The target is arsenate reductase from Flammeovirga, and the binder is a nanobody.

Target sequence: MTLSDENPMKTVFIYDSTSTSQVVLLAEVKTKTKVKTVVLNHSNLTVKLLNELVRKMQSGAACMLINENSPWYRCFSNDINEMSESVLIQTLTEYPSLLKTPIVVHEDEVLIDPTIEHIFDVYEDMYV

Starting binder, the first working design: EVQLVESGGGLVQAGGSLRLSCVASGINISKSDLAWYRQPPGNERDWVATIMGTKTAYADSVKGRFTVSRDNAKNTLYLQMNSLEPEDTATYYCWDDRHRIWGQGTLVTVSS

Structure prediction before any mutation:
């Protein structure tokens, strides 16, 4: 799975389909613009995708993708602080529930867990 | 087909104990990261406990009272619940994070 720009106006929505709030948010975004969806699972969450995300992020740090409020984080907390960037990326592919979601990508802008207002304010041209 | 089936729920008095089981079929849970959640009546589903390899973690409300474990030979996840309180009343669900599937749930009612 990649963030390819096959359609330069394309928005990518990476989300947890088991989360009702994220499904509702996706539905709201779809009323305004065309969206490519990436459902959170082991098949879709690849090293290539995560490296592309980190490269687009202003921080450039994979640790910013970690959901520290996740119950799964409690099993890793000390280990995560000691991991290199490449080990963090690999860990996220193995444990998708550690990833902060939803993630909205438009061109080179990455928003992590945004509100609908934030999405549309930042991405002025998110429409068909 | 692929499913997780919980059992062991029932009515128990405060201070009592129950052991919940979650048996998997159609998948092998030995490499999975597994969790228990619960849904109190009229409320949202809350995390209870997680087992990842040799690591375990618990919600603060159950720590010291509940123990999660698994038996890979039986393809089964367990939750030992001790010192039960009325606030533990809920439908308990198991979750397999690798396969991203829920069990069907088992009701636990703790009477005062």
């Amino acid at each position: 799975m990649t963030l390819s720009d096959e359609n330069p106006m394309k928005t990518v929505f990476i989300y947890d389909s088991t989360s009702t709030s994220q499904v509702v948010l996706l539905a709201e975004v779809k009323t305004k613009t065309k969206v490519k969806t990436v459902v959170l699972n082991h098949s879709n969450l690849t090293v290539k995708l995560l490296n592309e995300l980190v490269r687009k992020m202003q921080s450039g740090a994979a640790c910013m993708l970690i959901n520290e409020n996740s119950p799964w984080y409690r099993c890793f907390s000390n280990d995560i602080n000691e991991m290199s960037e490449s080990v963090l990326i690999q860990t996220l592919t193995e444990y998708p529930s550690l990833l902060k979601t939803p993630i909205v990508v438009h061109e080179d802008e990455v928003l992590i867990d945004p509100t609908i207002e934030h999405i549309f304010d930042v991405y002025e041209d998110m429409y068909v | 087909e692929v499913q997780l089936v919980e059992s062991g729920g029932g009515l128990v008095q405060a201070g009592g104990s129950l052991r919940l089981s979650c048996v998997a079929s159609g998948i092998n849970i030995s490499k999975s990261d597994l969790a228990w959640y619960r849904q109190p009546p009229g409320n949202e589903r809350d995390w209870v406990a997680t087992i990842m390899g040799t690591k375990t973690a618990y919600a603060d409300s159950v720590k010291g009272r509940f123990t999660v474990s698994r038996d890979n030979a039986k393809n089964t996840l367990y939750l030992q619940m001790n010192s039960l309180e009325p606030e533990d009343t809920a439908t308990y669900y198991c979750w397999d994070d690798r396969h991203r599937i829920w069990g069907q749930g088992t009701l636990v009612t703790v009477s005062s």

Every structure and every change in binding described here is a computational model's prediction, not something observed in an experiment. Residues are numbered sequentially along each chain as shown.

## Trial 1: position 52

Met52 sits in CDR2, the binder's second binding loop, and packs against the target's Trp72, Cys75, Phe76 and Tyr95. Would the p.Met52Ala variant outcompete the working design for the target?

No, it would plausibly lose: predicted binding is worse, and Met52 stays. The model finds no placement of this variant on the target that it trusts, so there are no new contacts to read. Alanine is nonpolar like methionine but much shorter, and the lost reach may be part of the problem.

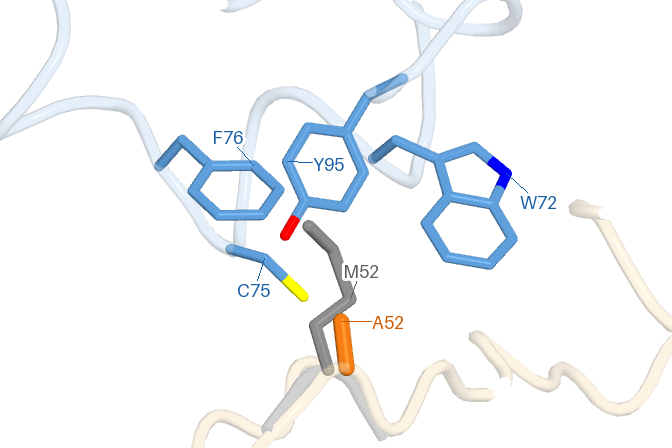
Close-up of p.Met52Ala, with the old side chain in gray, the new one in orange and the target's Trp72, Cys75, Phe76 and Tyr95 in blue. Only one of the repeated predictions is pictured each time, with dashes for its possible hydrogen bonds; a bond that most other predictions lack is treated as absent in the text.

## Trial 2: position 35

Ala35, in CDR1, is a small residue lying against the target's Trp72. Does p.Ala35Tyr undermine what the working design already does well?

Yes, it is predicted to undermine it. The variant ranks worse and Ala35 is kept. Again the model cannot settle on a reliable bound arrangement. Tyrosine is far bulkier than alanine, so a likely reason is that there is too little room for it beside Trp72.

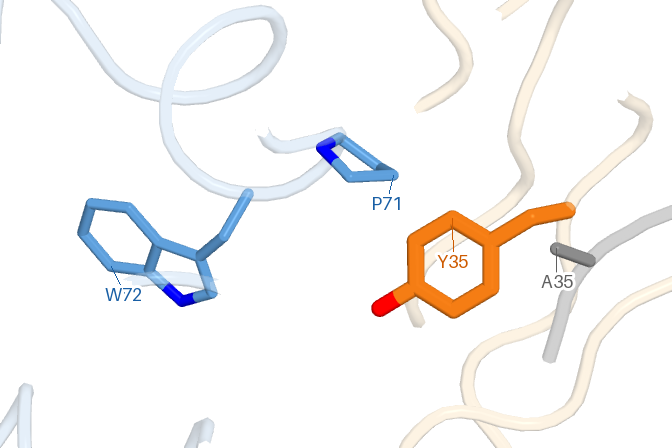
Close-up of p.Ala35Tyr near the target's Pro71 and Trp72.

## Trial 3: position 33

Asp33, also in CDR1, packs against the target's Trp72 and Tyr95. For the p.Asp33Asn variant, which way should binding move?

In no particular direction: the prediction is about level, and the working design is unchanged. Asn33 keeps the packing against Trp72 and Tyr95, and its side chain gains a hydrogen bond to the backbone of the target's Glu94. The binder's Asp97 also gains one to the backbone of Ser97. Meanwhile, Lys55 loses its packing against Cys75, and Ala57 loses its packing against Arg74. Asparagine is close to aspartate in size but uncharged, and these gains and losses may roughly cancel.

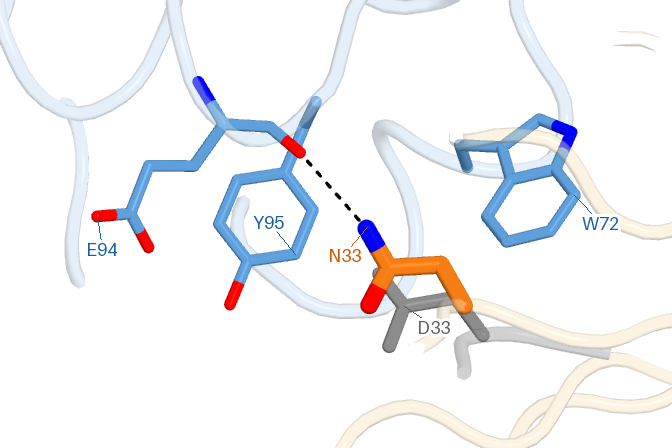
Close-up of p.Asp33Asn with the target's Trp72, Glu94 and Tyr95.

## Trial 4: positions 97 and 100

Both residues are in CDR3. Asp97 packs against the target's Trp72 and hydrogen-bonds to Ser97. Arg100 forms a salt bridge with Asp16 and also hydrogen-bonds to Ser97. What would you expect if p.Asp97Ile and p.Arg100Asn were applied together?

Expect weaker binding, according to the model. Neither mutation is carried forward, and the variant has no dependable bound pose. Isoleucine cannot hydrogen-bond through its side chain, and asparagine has no charge to offer Asp16, so either change could be responsible. Made together, they cannot be told apart.

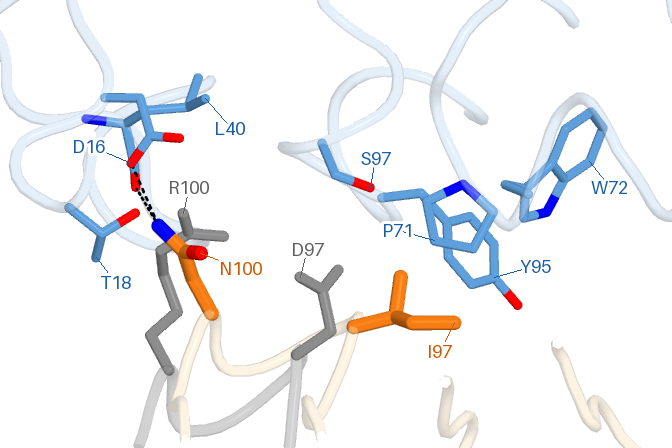
Close-up of p.Asp97Ile and p.Arg100Asn, with target residues including Asp16, Trp72 and Ser97.

## Trial 5: positions 98 and 100

Arg98, in CDR3, packs against the target's His42, while Arg100 holds its salt bridge with Asp16 and its hydrogen bond to Ser97. Do p.Arg98Lys and p.Arg100Tyr, made together, help or harm binding?

Neither, really: the variant is predicted to bind about as well as the working design, which stays as it was. Lys98 still packs against His42. Tyr100 hydrogen-bonds to Asp16 and packs against Asp16, Leu40, Asn41 and Pro96. Elsewhere, Asp33 gains a hydrogen bond to Tyr95, and Asp97 gains them to Trp72 and the backbone of Ser97, while Thr50 loses Cys75. Tyrosine's aromatic packing may make up for the lost salt bridge.

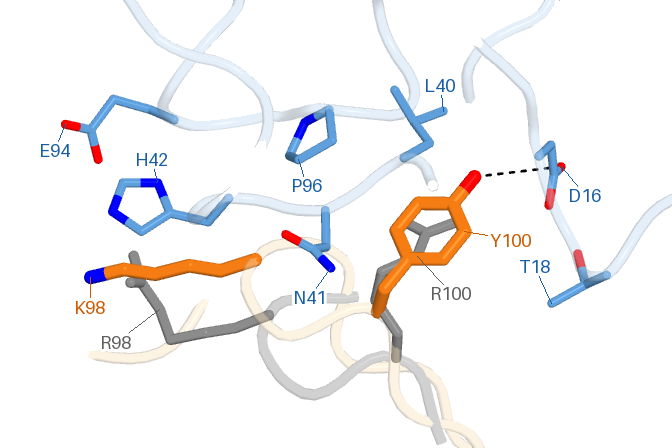
Close-up of p.Arg98Lys and p.Arg100Tyr, with target residues including Asp16, Leu40, Asn41 and His42.

## Trial 6: position 100 alone

Now Arg98 is left in place and only Arg100, the partner of the target's Asp16 and Ser97, is changed. Would the p.Arg100Tyr variant outcompete the working design?

Plausibly not; the model sees them as evenly matched, and Arg100 remains. Tyr100 again hydrogen-bonds to Asp16 and packs against Leu40, Asn41 and Pro96, with the same changes elsewhere as in the paired variant. This supports the idea that an aromatic, polar side chain can stand in for the arginine here.

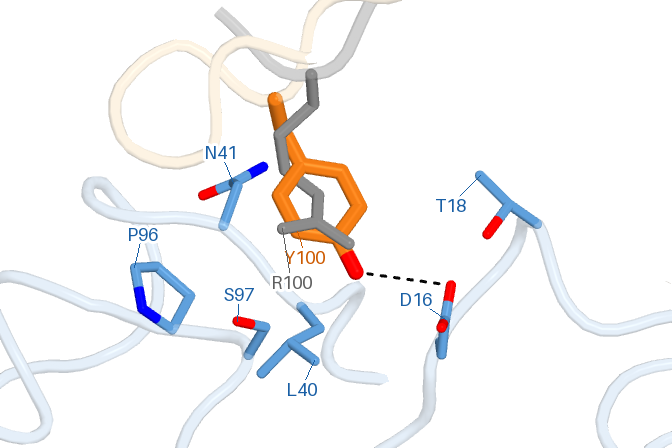
Close-up of p.Arg100Tyr, with target residues including Asp16, Leu40, Asn41 and Pro96.

## Trial 7: position 97 alone

Asp97 packs against the target's Trp72 and hydrogen-bonds to Ser97. Does p.Asp97Gly undermine the working design's strengths?

Yes, by prediction it does: the variant ranks worse, and Asp97 is retained. No trustworthy pose emerges. Glycine has no side chain to pack or hydrogen-bond with, which is probably why this position suffers even when it is changed by itself.

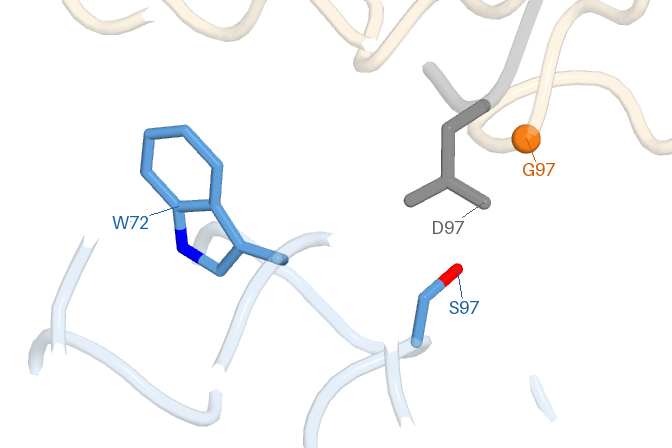
Close-up of p.Asp97Gly beside the target's Trp72 and Ser97.

## Trial 8: position 97 again

The same Asp97, with the same contacts to Trp72 and Ser97, is now replaced by its longer relative. For the p.Asp97Glu variant, which way should binding move?

Upward: binding is predicted to improve, and Glu97 joins the working design. Its side chain hydrogen-bonds to Trp72, to Ser97 and to the backbone of Ser97, and it packs against Trp72, Pro96 and Ser97. Asp33 also gains a hydrogen bond to Tyr95, Trp95 packs against Thr18, and Arg100 packs against Leu40. Glutamate keeps the negative charge and adds length, which probably lets it reach more of this surface.

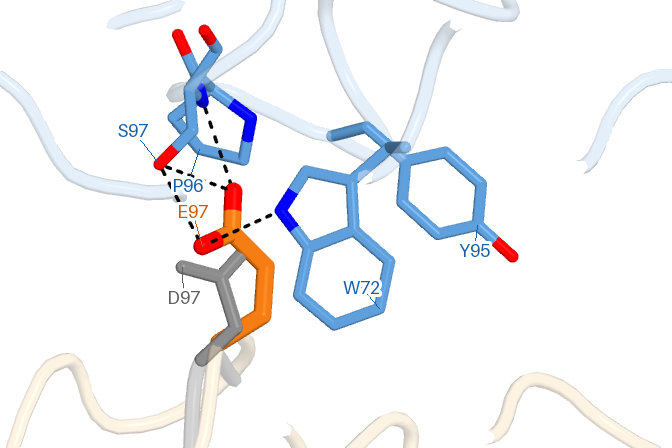
Close-up of p.Asp97Glu with the target's Trp72, Tyr95, Pro96 and Ser97.

## Trial 9: positions 58 and 98

Tyr58, in CDR2, hydrogen-bonds to the target's Arg74 through its own backbone. Arg98 packs against His42 and also makes a backbone hydrogen bond to it. What would you expect from p.Tyr58Leu and p.Arg98Thr together?

Expect much weaker binding: the model ranks the variant far below the working design, which is kept. No reliable pose remains. Threonine is shorter than arginine and uncharged, so lost packing at His42 may contribute, but the pair leaves the blame undivided.

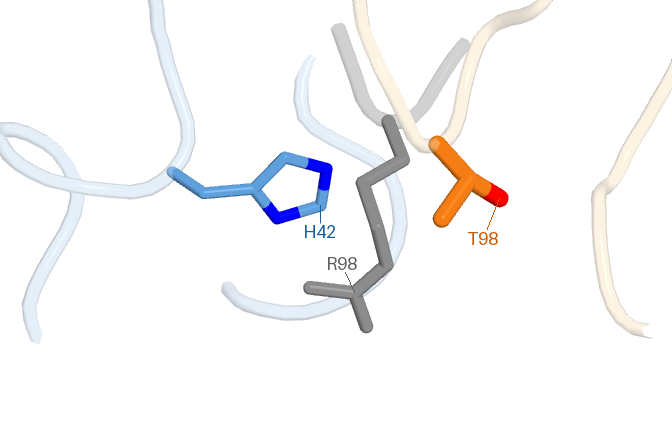
Close-up of p.Arg98Thr near the target's His42, with the variant laid onto the earlier design's pose.

## Trial 10: position 52 again

Met52 still packs against the target's Trp72, Cys75, Phe76 and Tyr95. Does p.Met52Pro help or harm the binder's binding?

It helps, the model predicts, and Pro52 is carried forward beside Glu97. Pro52 itself keeps packing only against Cys75, while Arg98 gains a hydrogen bond between its backbone and that of His42. Proline is smaller than methionine, as alanine was, so size alone does not explain the result. Proline's rigidity, which may hold the loop in a suitable shape, is one possible reason.

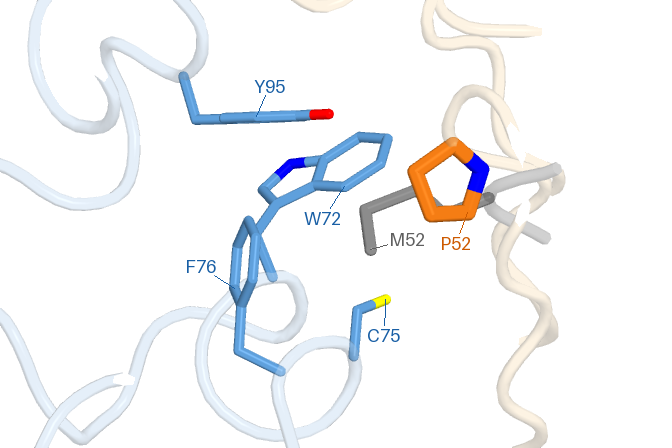
Close-up of p.Met52Pro with the target's Trp72, Cys75, Phe76 and Tyr95.

## Trial 11: position 97, a branched side chain

Glu97 now hydrogen-bonds to the target's Trp72 and to Ser97, including the backbone of Ser97, and packs against Trp72, Tyr95, Pro96 and Ser97. Would the p.Glu97Val variant outcompete the working design?

No, it would plausibly lose, and by a large predicted margin. Glu97 stays. The model has no confidence in any bound arrangement. Valine's side chain is nonpolar and cannot form hydrogen bonds, which likely matters where the original side chain relied on them.

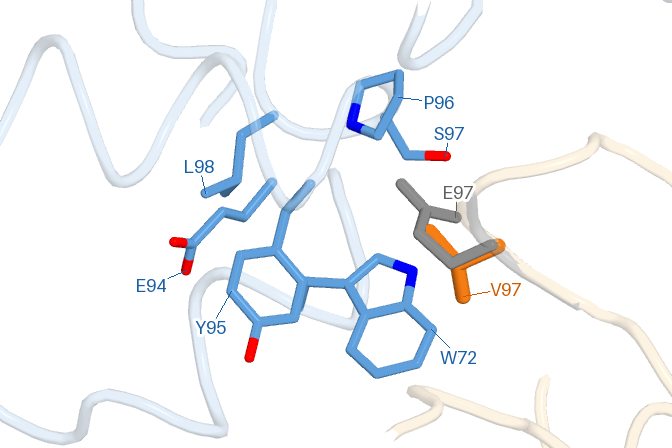
Close-up of p.Glu97Val near target residues including Trp72, Tyr95 and Ser97, with the variant laid onto the earlier design's pose.

## Trial 12: position 50

Thr50, in CDR2, packs against the target's Trp72 and Cys75. Does p.Thr50Gly undermine what the working design does well?

No, it is predicted to keep pace, without earning a place in the working design. Gly50 has no lasting contact with the target. Asp33 loses its packing against Trp72 and sits near the like-charged Glu94, yet Gly53 gains a backbone hydrogen bond to Tyr95. Thr50's packing may simply contribute little; the contacts do not settle it.

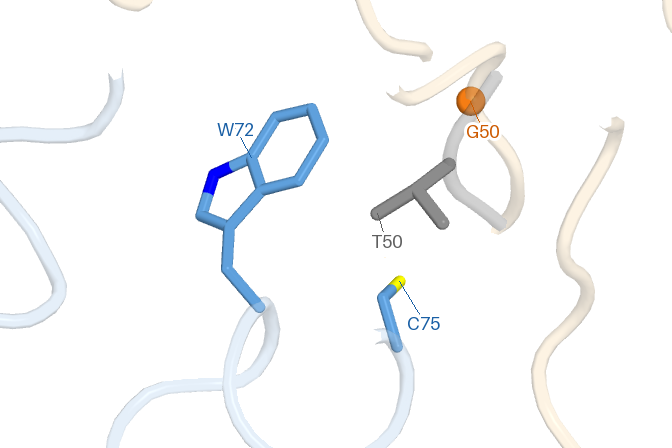
Close-up of p.Thr50Gly with the target's Trp72 and Cys75.

## Trial 13: position 59

Ala59 lies at the end of CDR2 and only grazes the target's Arg74. For the p.Ala59Gln variant, which way should binding move?

No directional change is predicted, and Ala59 stays. Gln59 has the same marginal contact with Arg74. The longer, polar side chain seems to find nothing useful to hold, which would fit a position at the margin of the interface.

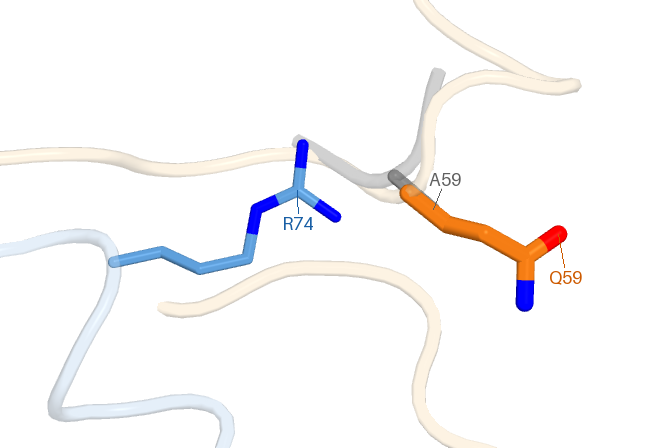
Close-up of p.Ala59Gln beside the target's Arg74.

## Trial 14: position 34

Leu34, in CDR1, makes only slight contact with the target's Trp72. What would you expect if p.Leu34Ala were applied?

Expect weaker binding, by the model's estimate, so Leu34 is kept. Ala34 touches Trp72 as lightly as before, but the backbone hydrogen bond between Arg98 and His42 disappears. The direct contacts do not explain the drop. Leucine's larger nonpolar side chain may instead help support the binder's own loops.

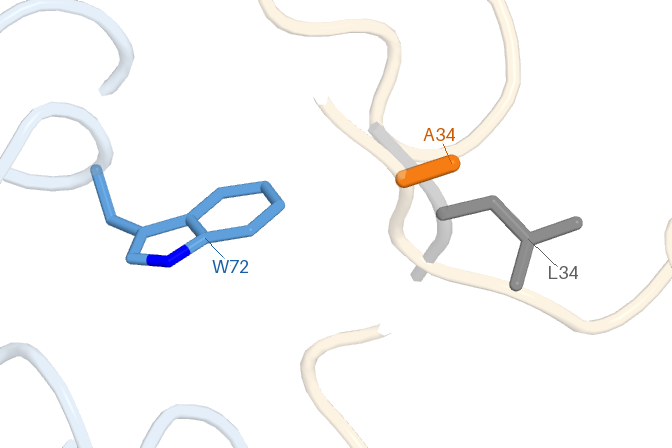
Close-up of p.Leu34Ala beside the target's Trp72.

## Trial 15: position 100 again

In the working design, Arg100 has its salt bridge with the target's Asp16, hydrogen bonds to Ser97 and the backbone of Leu40, and packing against Leu40 and Asn41. Does p.Arg100Ile help or harm?

Neither, really; predicted binding is about the same, and Arg100 remains. Ile100 packs against Leu40, Asn41 and Pro96. Thr50 gains packing against Pro71, and Trp102 both hydrogen-bonds to and packs against Thr18, while Asp33 loses its hydrogen bond to Tyr95. Nonpolar packing, together with these shifts, may offset the lost charge pairing.

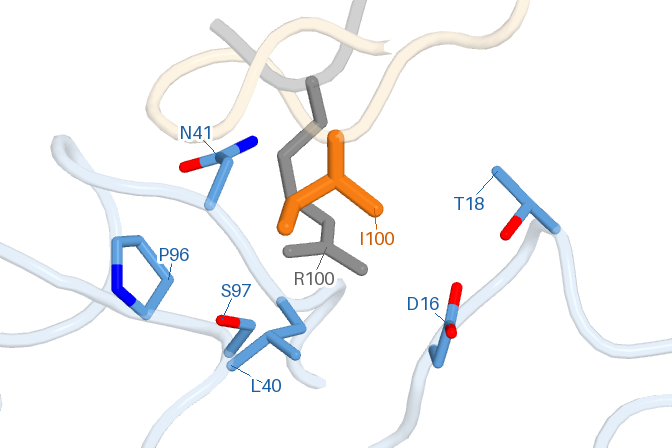
Close-up of p.Arg100Ile, with target residues including Asp16, Leu40, Asn41 and Pro96.

## Trial 16: position 33 again

Asp33 packs against the target's Trp72 and Tyr95 and hydrogen-bonds to Tyr95. Would the p.Asp33Pro variant outcompete the working design?

Yes, plausibly it would: the model ranks it better, and Pro33 joins Pro52 and Glu97. The packing against Trp72 and Tyr95 survives, while the hydrogen bond is gone. Losing the negative charge near Glu94 is not a sufficient explanation, since asparagine lost it too and only drew level in the earlier design. Proline's rigidity may be what helps.

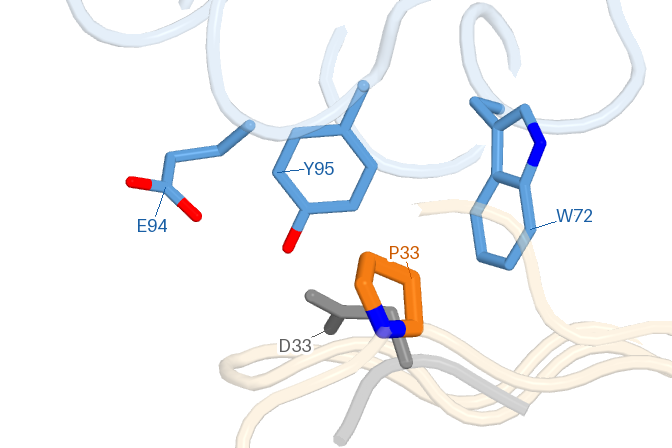
Close-up of p.Asp33Pro with the target's Trp72, Glu94 and Tyr95.

## Trial 17: position 55

Lys55, in CDR2, has only a light contact with the target's Cys75. Does p.Lys55Arg undermine the working design?

No, it is predicted to keep pace, and Lys55 stays. Arg55 touches Cys75 just as lightly, though Pro52 loses its packing there. Both side chains are long and positively charged, so a similar result is unsurprising.

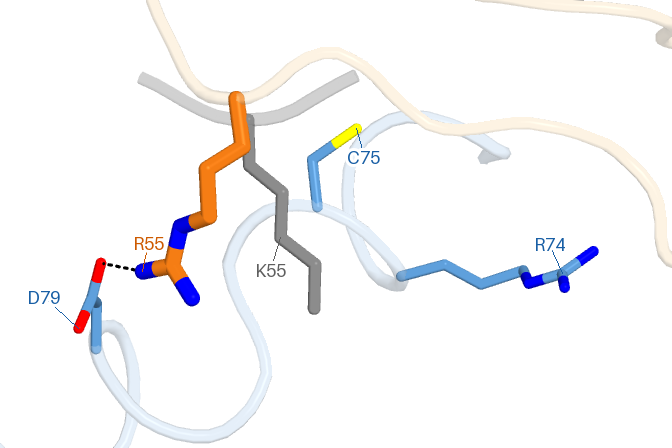
Close-up of p.Lys55Arg with the target's Arg74, Cys75 and Asp79.

## Trial 18: position 97, a longer nonpolar side chain

Glu97 still hydrogen-bonds to the target's Trp72 and Ser97 and packs against Trp72, Tyr95, Pro96 and Ser97. For the p.Glu97Leu variant, which way should binding move?

Downward: binding is predicted to deteriorate severely, and Glu97 is kept. No credible pose is found. Leucine is closer to glutamate in size than valine is, but it lacks the charge and the hydrogen-bonding ability, so polarity probably matters here as well as bulk.

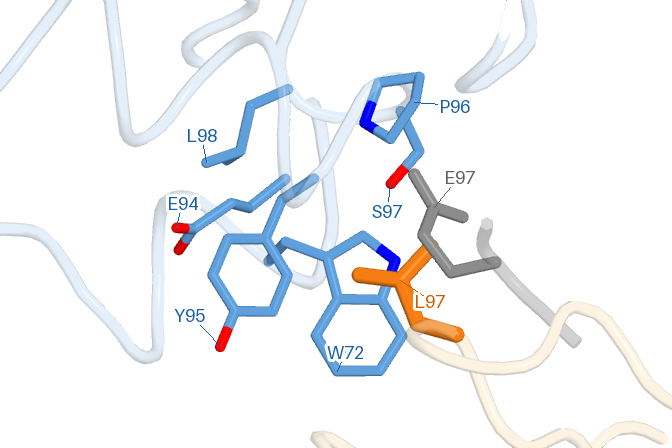
Close-up of p.Glu97Leu near target residues including Trp72, Tyr95 and Ser97.

## Trial 19: positions 32 and 99

Ser32, in CDR1, and His99, in CDR3, both lack any steady contact with the target. What would you expect if p.Ser32Arg and p.His99Tyr were applied together?

Expect stronger binding, the model suggests, and both mutations are carried forward. Arg32 still has no steady contact, and Tyr99 merely brushes Asn41. These contacts do not explain the gain, and the pair does not show which mutation matters.

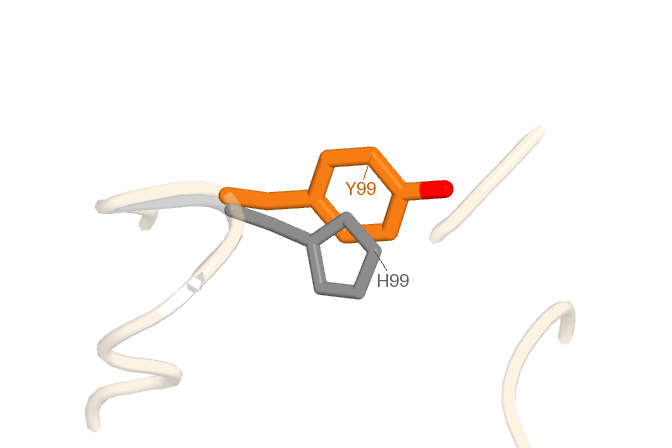
Close-up of p.His99Tyr, with no target residue close enough to be drawn.

## The design that results

The last variant is the best overall. It carries p.Ser32Arg, p.Asp33Pro, p.Met52Pro, p.Asp97Glu and p.His99Tyr, and is predicted to bind far better than the starting design.

Final binder: EVQLVESGGGLVQAGGSLRLSCVASGINISKRPLAWYRQPPGNERDWVATIPGTKTAYADSVKGRFTVSRDNAKNTLYLQMNSLEPEDTATYYCWDERYRIWGQGTLVTVSS

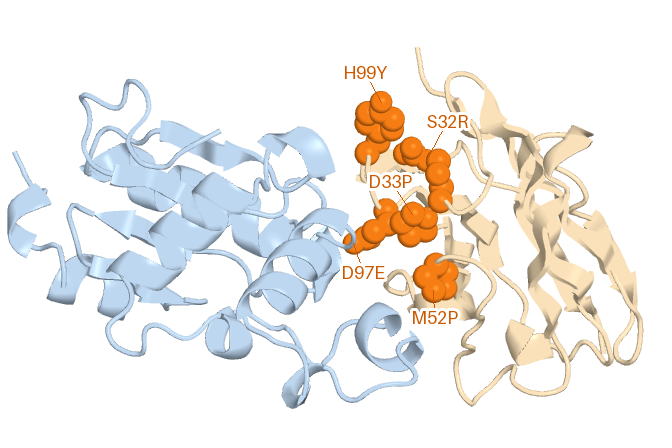
The whole final complex, with the target in pale blue, the binder in pale orange and the side chains that differ from the start as orange spheres.

## What this target wants from a binder

The predictions favor a binder that centers on the target's Trp72, Tyr95 and Ser97. Position 97 is the most demanding one tested: it wants an acidic side chain that can hydrogen-bond, with glutamate preferred to aspartate. Glycine, valine and leucine all fare worse there, so avoid trimming it or making it nonpolar.

Near Trp72, keep residue 35 small and residue 34 a leucine rather than an alanine. Proline is favored at 33, where it keeps the packing against Trp72 and Tyr95, and at 52, where alanine loses. Rigidity is a plausible reason for both, not a demonstrated one.

Position 100 is more forgiving. Arginine pairs with Asp16, but tyrosine and isoleucine do about as well by packing near Leu40 and Asn41. Asparagine failed there only alongside a change at 97, so its own effect is unknown. At 98, a long, positively charged side chain suits His42: lysine held level alongside tyrosine at 100, whereas threonine was tested only with a change at 58, and that pair did far worse.

Changes tested at 50, 55 and 59 made little predicted difference, so these positions offer freedom more than gain. The benefit from arginine at 32 and tyrosine at 99 belongs to the pair until each is tested alone.